Editing a nanobody against endodeoxyribonuclease RUS

The target was endodeoxyribonuclease RUS: MAVLIEKPCKSVLLPYPNKDLNPNKRLNPHVKAKVFKAAKNEAYTLAEKAGLKGIQQRKLRLLFSPPDRRRRDLDNMHASMKAALDGIALAIGCDDSEFCPIIIDRAPPVKGGSVLVEFYE

The starting nanobody was: QVQLVESGGGLVQAGGSLRLSCAASGFTFSIFLMAWFRRAPGKEREFVAAIVWSSGSTFYTDSVKGRFTISRDHAKNTVSLQMNSLRPEDTAVYYCAALVVDPETNAADYYWGQGTRVTVSA

Structure prediction before any mutation:
């Protein structure tokens, strides 16, 4: 278990993804598109404020702190981050397909949940 | 400048107990979580325990579960590690770490202490 092994080059703390972004959630396509766009715009804004524009790192770790102790599938947690990763990529000036590797990890629950996005050499 | 100062290390016999403390100062930003890591001679630094600052939620590496307890004191800005039933393999330099978040930008950064030595004799 490797929660805090290395110091990243940059990090930004994001809100936990909206539950409607879970790929198992069945939604009207217009509602899903609206939620997706809002999450992308939010992540874009936070990435800009955190100073991520122009960074060169593409190795990421996503550290999920869920809002409660309910069991959650890591694959679904990662899939729910698609909109946020698109927004971060836009802020950096790259495509989210350039993020590789992406390490997915868990941390203890926090009020409201959060996702720490860490960038490594 | 954020500073983390560990204390409480020393020499103890196997089966004994020690309590480590880490005093945090110089914060203008929010602590998100605090953690203990350790480095045994000739090995890489490994995670031991973490506590989420706001909620008190804890997380432990398997080899210390049931023996070590991490706790926090908001008033003193300290995190502590109570180490019971110590074994020779717990011998290491123990490091305090803090993940700190700027509430205006959500930028996050890690800070590390200098370490405190724990020696567990057979």
């Amino acid at each position: 278990m490797a929660v805090l092994i290395e110091k990243p080059c940059k990090s930004v703390l994001l809100p936990y993804p909206n539950k409607d972004l879970n790929p198992n959630k069945r939604l009207n396509p217009h509602v899903k598109a609206k939620v997706f766009k809002a999450a992308k715009n939010e992540a874009y804004t936070l990435a800009e404020k955190a100073g991520l524009k122009g960074i060169q790192q593409r190795k990421l770790r996503l550290l999920f702190s869920p809002p409660d102790r309910r069991r959650r599938d890591l694959d679904n947690m990662h899939a729910s981050m698609k909109a946020a990763l698109d927004g971060i990529a836009l802020a950096i000036g790259c495509d989210d397909s350039e993020f590789c590797p992406i390490i997915i990890d868990r941390a203890p629950p926090v009020k409201g949940g959060s996702v720490l996005v860490e960038f490594y050499e | 400048q954020v500073q983390l100062v560990e204390s409480g290390g020393g020499l103890v016999q196997a089966g004994g107990s020690l309590r480590l403390s880490c005093a945090a100062s110089g914060f203008t930003f929010s602590i998100f979580l605090m953690a203990w890591f350790r480095r045994a001679p000739g090995k890489e630094r490994e995670f031991v325990a973490a506590i989420v600052w706001s909620s008190g939620s804890t997380f432990y590496t398997d080899s210390v579960k049931g023996r070590f307890t991490i706790s926090r004191d908001h008033a003193k800005n300290t995190v502590s590690l109570q180490m019971n039933s110590l074994r020779p393999e717990d011998t290491a330099v123990y490091y305090c770490a803090a993940l700190v978040v700027d509430p205006e930008t959500n930028a996050a950064d890690y800070y590390w202490g200098q370490g405190t030595r724990v020696t567990v004799s057979a």

All structures of the complex were predicted, and every effect on binding was judged from those computed interfaces rather than measured.

The first variant carried Y110F in the nanobody's CDR3 and ranked worse than the starting design, which remained the parent. The edit removed only a hydroxyl, but neither sequence could be placed reliably on the target, so there were no contacts to explain the difference.

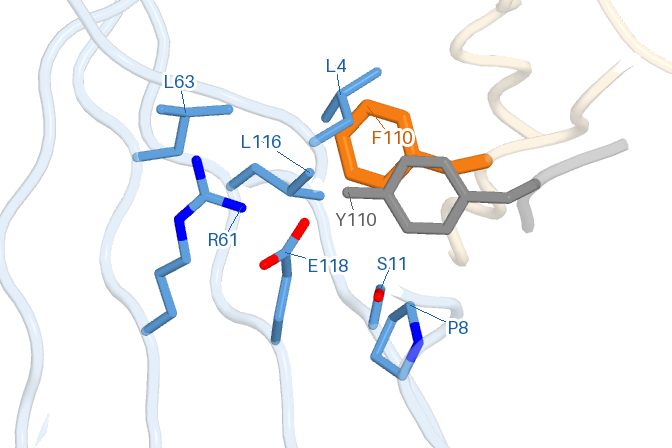
Y110F is shown with the old side chain in gray, the new one in orange, and target residues including L4, P8 and E118 in blue. These views use one predicted model apiece and draw its polar contacts as dashes; only those that persist from model to model count as bonds in the text.

With L33Y/F59W, in CDR1 and CDR2 respectively, predicted affinity increased greatly, and this variant became the parent. The nanobody now had a defined pose, in which its W59 lay against target M1 and P108 and its Y33 just grazed target L63. A broad indole ring is a good partner for methionine and proline, which may have helped settle the complex, although this comparison could not divide the credit between the edits.

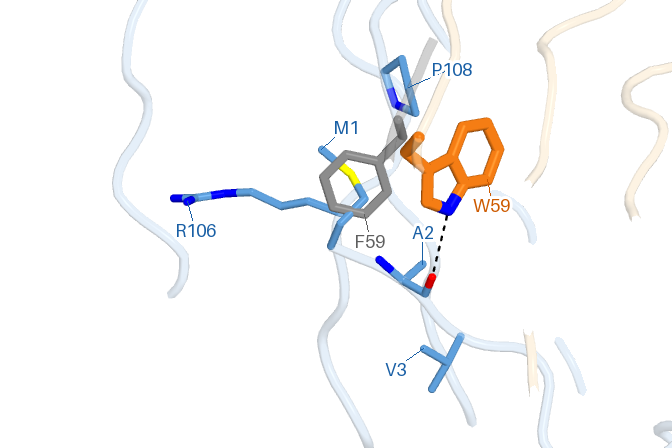
F59W is shown with target M1, A2, V3, R106 and P108.

The CDR3 pair T105G/N106L made the modelled interaction far weaker. In the parent, nanobody T105 rested on target K49, while N106 touched target L46 and hydrogen-bonded to the backbone of target L13, partly through its own main chain. The variant had no dependable pose. Leucine cannot hydrogen-bond through its side chain, and glycine gives up packing and loosens a loop, so either edit could have been responsible.

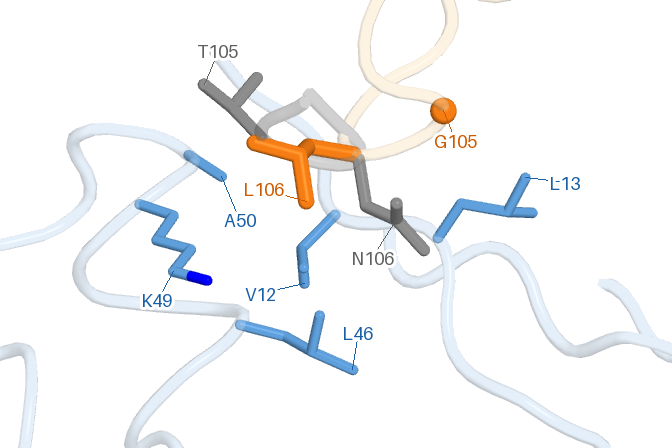
T105G/N106L is shown with target V12, L13, L46, K49 and A50.

Y33N, in CDR1, also ranked far worse than the parent. Although the tyrosine had made only glancing contact with target L63, the complex became uncertain without it. That contact hardly explained so large a loss, but a short polar amide was plausibly a poor neighbor for a leucine surface.

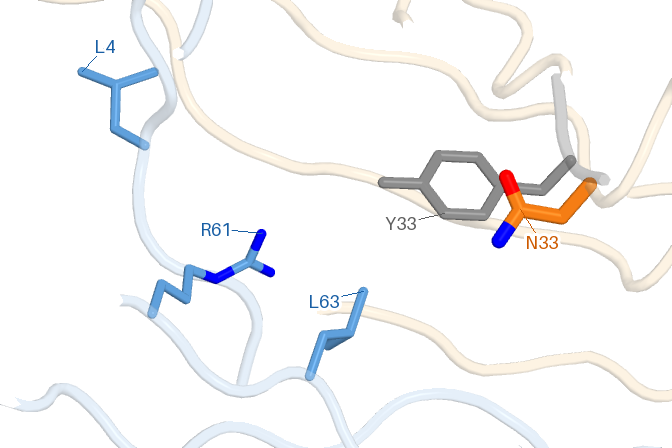
Y33N is shown with target L4, R61 and L63.

Predicted affinity decreased sharply with Y110D in CDR3. The parent's tyrosine lay against target P8 and hydrogen-bonded to target E118, whereas the aspartate variant could not be placed with confidence. Losing the ring and bringing a negative charge toward a glutamate were both likely penalties.

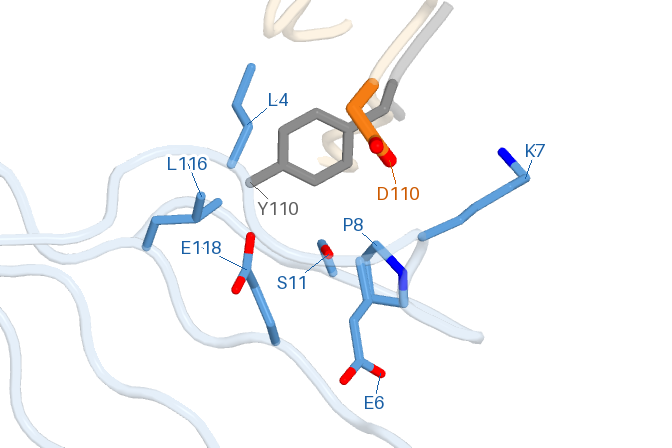
Y110D is shown with target residues including E6, P8 and E118.

Nearby in CDR3, A108Y gave a much weaker modelled interaction. The alanine had sat against S11, in a target strand, and the two residues shared a main-chain hydrogen bond. With tyrosine there was no longer a reliable pose. Backbones that approach this closely probably leave little room for a large side chain.

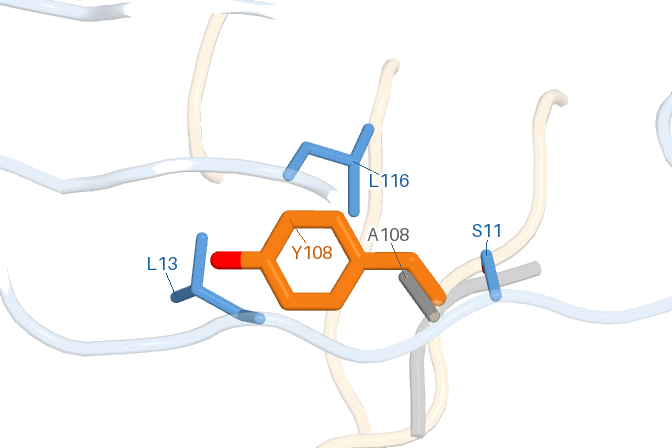
A108Y is shown with target S11, L13 and L116.

S55T/D102N, in CDR2 and CDR3 respectively, ranked better and was carried forward as the parent. Nanobody T55 only brushed target P109, as the serine had, and position 102 had no persistent target contact before or after. The gains appeared elsewhere: nanobody Y33 now packed against target L63 and hydrogen-bonded to target S65, and framework F47 met target L4. The added methyl group or the lost charge may have subtly changed how the nanobody sat, but their effects were not separated.

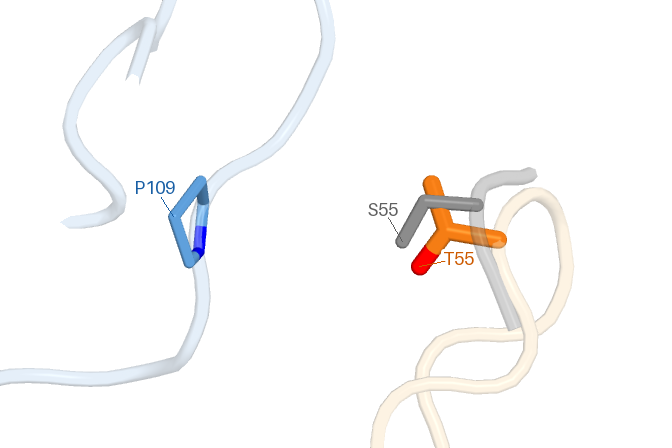
S55T is shown with target P109.

F29S, in CDR1, increased predicted affinity again and gave the next parent. Neither the phenylalanine nor the serine consistently touched the target, so the contacts did not explain the improvement. An indirect effect on the shape of the loop was one possibility.

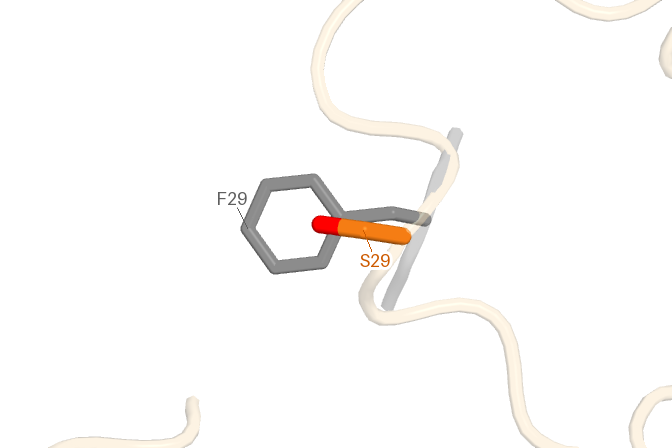
F29S is shown with no target residue close enough to be drawn.

The CDR2 reversion W59F weakened the modelled interaction. Tryptophan had contacted target M1, L4 and P108 and made a hydrogen bond to the backbone of target A2. Phenylalanine kept those packing partners and also touched A2, but lost the hydrogen bond. This suggested that the indole NH, and perhaps the larger ring, added something that a simple aromatic contact could not.

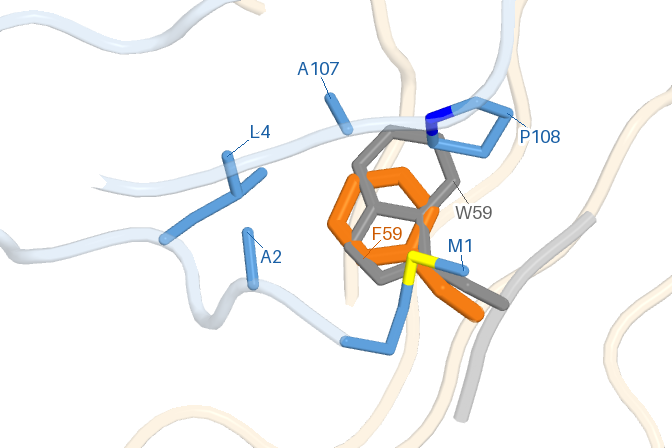
W59F is shown with target M1, A2, L4, A107 and P108.

Combining CDR1 and CDR2 edits in Y33E/S57Y produced a large decrease in predicted affinity. Nanobody Y33 had covered target L4 and L63 and hydrogen-bonded to target S65, whereas glutamate retained only a faint contact with L4. Nanobody Y57 kept the serine's contact with target P108 and reached P109 as well. Elsewhere, nanobody Y110 gained contacts with target L4 and E118, including a hydrogen bond to the latter, but framework R45 lost its packing and salt bridge with target E6, and framework F47 came away from target L4. A carboxylate beside leucines seemed the likelier problem, although S57Y was not tested alone.

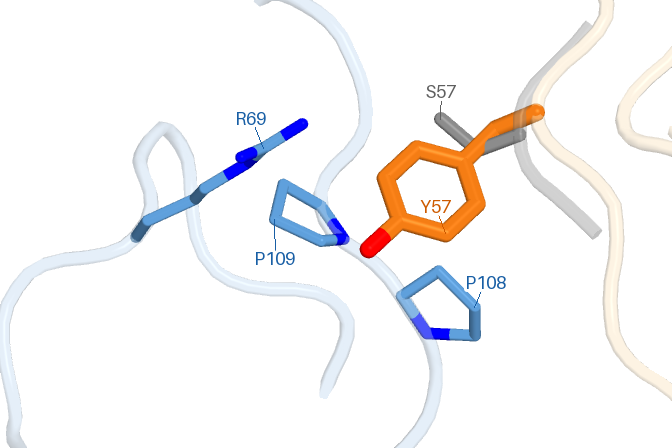
S57Y is shown with target R69, P108 and P109.

A108Q, in CDR3, ranked far worse than the parent. The alanine's close fit and backbone hydrogen bond with target S11 gave way to a complex with no settled arrangement. A flexible polar side chain had now fared as badly as an aromatic one, which pointed to size as the constraint.

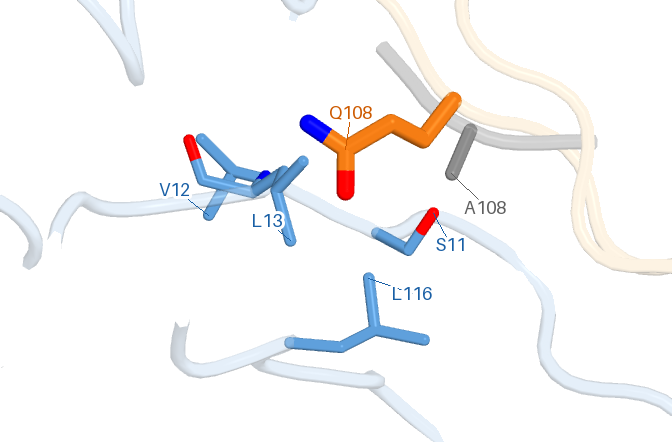
A108Q is shown with target S11, V12, L13 and L116.

With N106Q/Y110T, both in CDR3, the modelled interaction became much weaker. Glutamine preserved the main-chain hydrogen bond with target L13 and packed against target L13 and L46, but lost the asparagine's additional bond to the L13 backbone. Threonine scarcely reached target P8, where the tyrosine had rested, and nanobody V52 lost contact with target V110. An extra methylene may have misplaced the amide at 106, while the shorter residue at 110 covered less surface, but the share of each was unresolved.

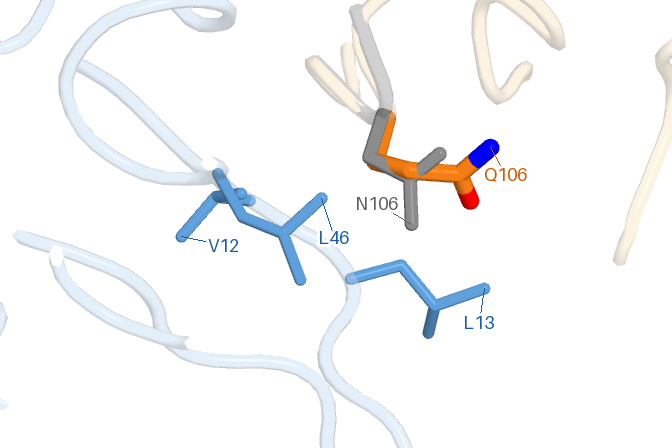
N106Q is shown with target V12, L13 and L46.

Restoring the starting CDR1 residue through Y33L decreased predicted affinity. Leucine still packed against target L4, but the contact with target L63 and the hydrogen bond to target S65 were gone. The loss was milder than that of Y33N in the earlier parent, consistent with a site that takes some benefit from a hydrophobic side chain and more from tyrosine's reach and hydroxyl.

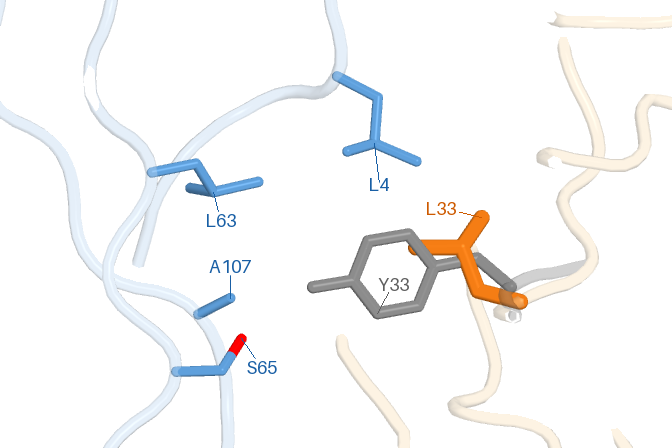
Y33L is shown with target L4, L63, S65 and A107.

T55N, in CDR2, left predicted affinity essentially unchanged, and the parent kept its threonine. Asparagine turned a marginal contact with target P109 into a hydrogen bond to its backbone. In the nanobody framework, F37 gained a contact with target I5, while W112 lost its contact with target E6. These shifts may have cancelled out, or the new bond may have done little more than replace one to water.

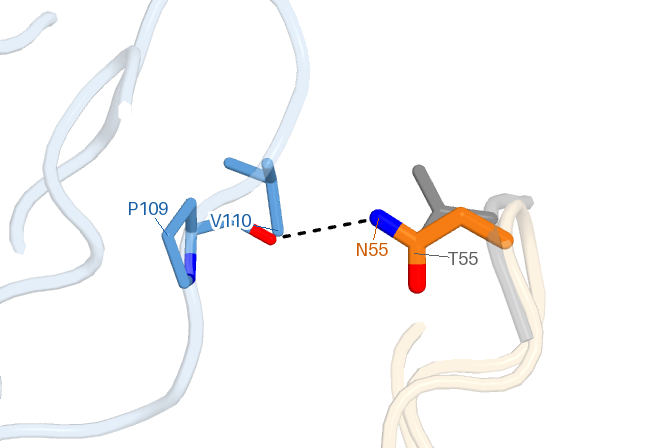
T55N is shown with target P109 and V110.

The CDR3 variant A107L/Y110Q ranked worse and was not kept. Leucine lay against target A50, just as alanine had. Glutamine exchanged the tyrosine's contact with target P8 for contacts with target L4 and K7 and a hydrogen bond to the backbone of target E6. Meanwhile, nanobody Y33 traded target L4 for V3, nanobody L99 picked up L4, and framework R45 lost its packing and salt bridge with target E6. The new contacts apparently did not compensate for the old ones, though neither edit could be blamed alone.

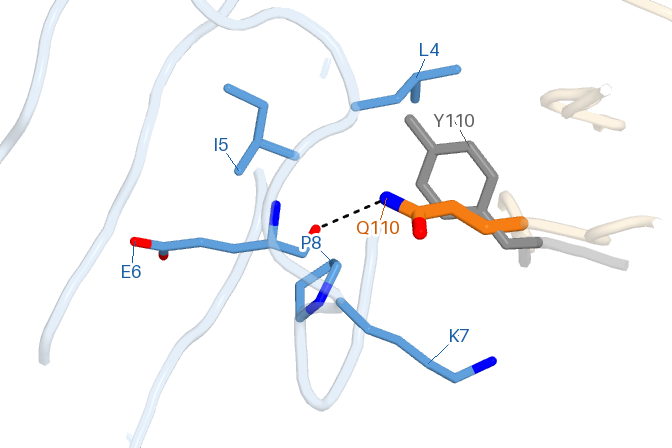
Y110Q is shown with target L4, I5, E6, K7 and P8.

The best design overall carried F29S/L33Y/S55T/F59W/D102N. It ranked far better than the starting nanobody, and its interface was predicted with moderate confidence.

Its sequence was: QVQLVESGGGLVQAGGSLRLSCAASGFTSSIFYMAWFRRAPGKEREFVAAIVWSTGSTWYTDSVKGRFTISRDHAKNTVSLQMNSLRPEDTAVYYCAALVVNPETNAADYYWGQGTRVTVSA

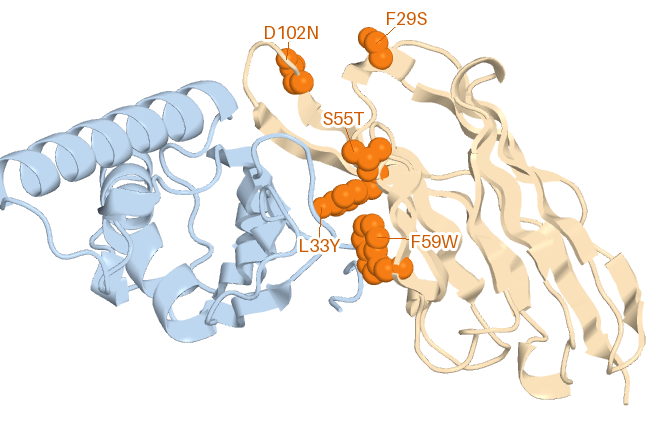
The whole final complex is shown with the target in pale blue, the nanobody in pale orange, and side chains that differ from the start as orange spheres.

Taken together, the predictions favored a binder that covered the target's N-terminal segment and its neighbors with aromatic side chains able to form hydrogen bonds. Nanobody Y33 served target L4, L63 and S65, while nanobody W59 served target M1, L4, P108 and the A2 backbone, and reverting either weakened the modelled interaction. The framework joined in, with F37 and F47 against target L4 and R45 in a salt bridge with target E6, although these positions were never edited.

In CDR3, the predictions favored close backbone pairing with target S11 and L13, with a small alanine at nanobody position 108. They also favored keeping nanobody T105 and N106, though that evidence came only from paired edits, and a tyrosine at 110 against target P8. Serine at 29 and the T55/N102 pair helped for reasons their own contacts did not reveal, and position 55 accepted asparagine about equally well. The things to avoid, as modelled, were a short polar or acidic residue at 33, bulk at 108, an acid at 110, and trading established packing for a new hydrogen bond on the assumption that the bond would pay for it.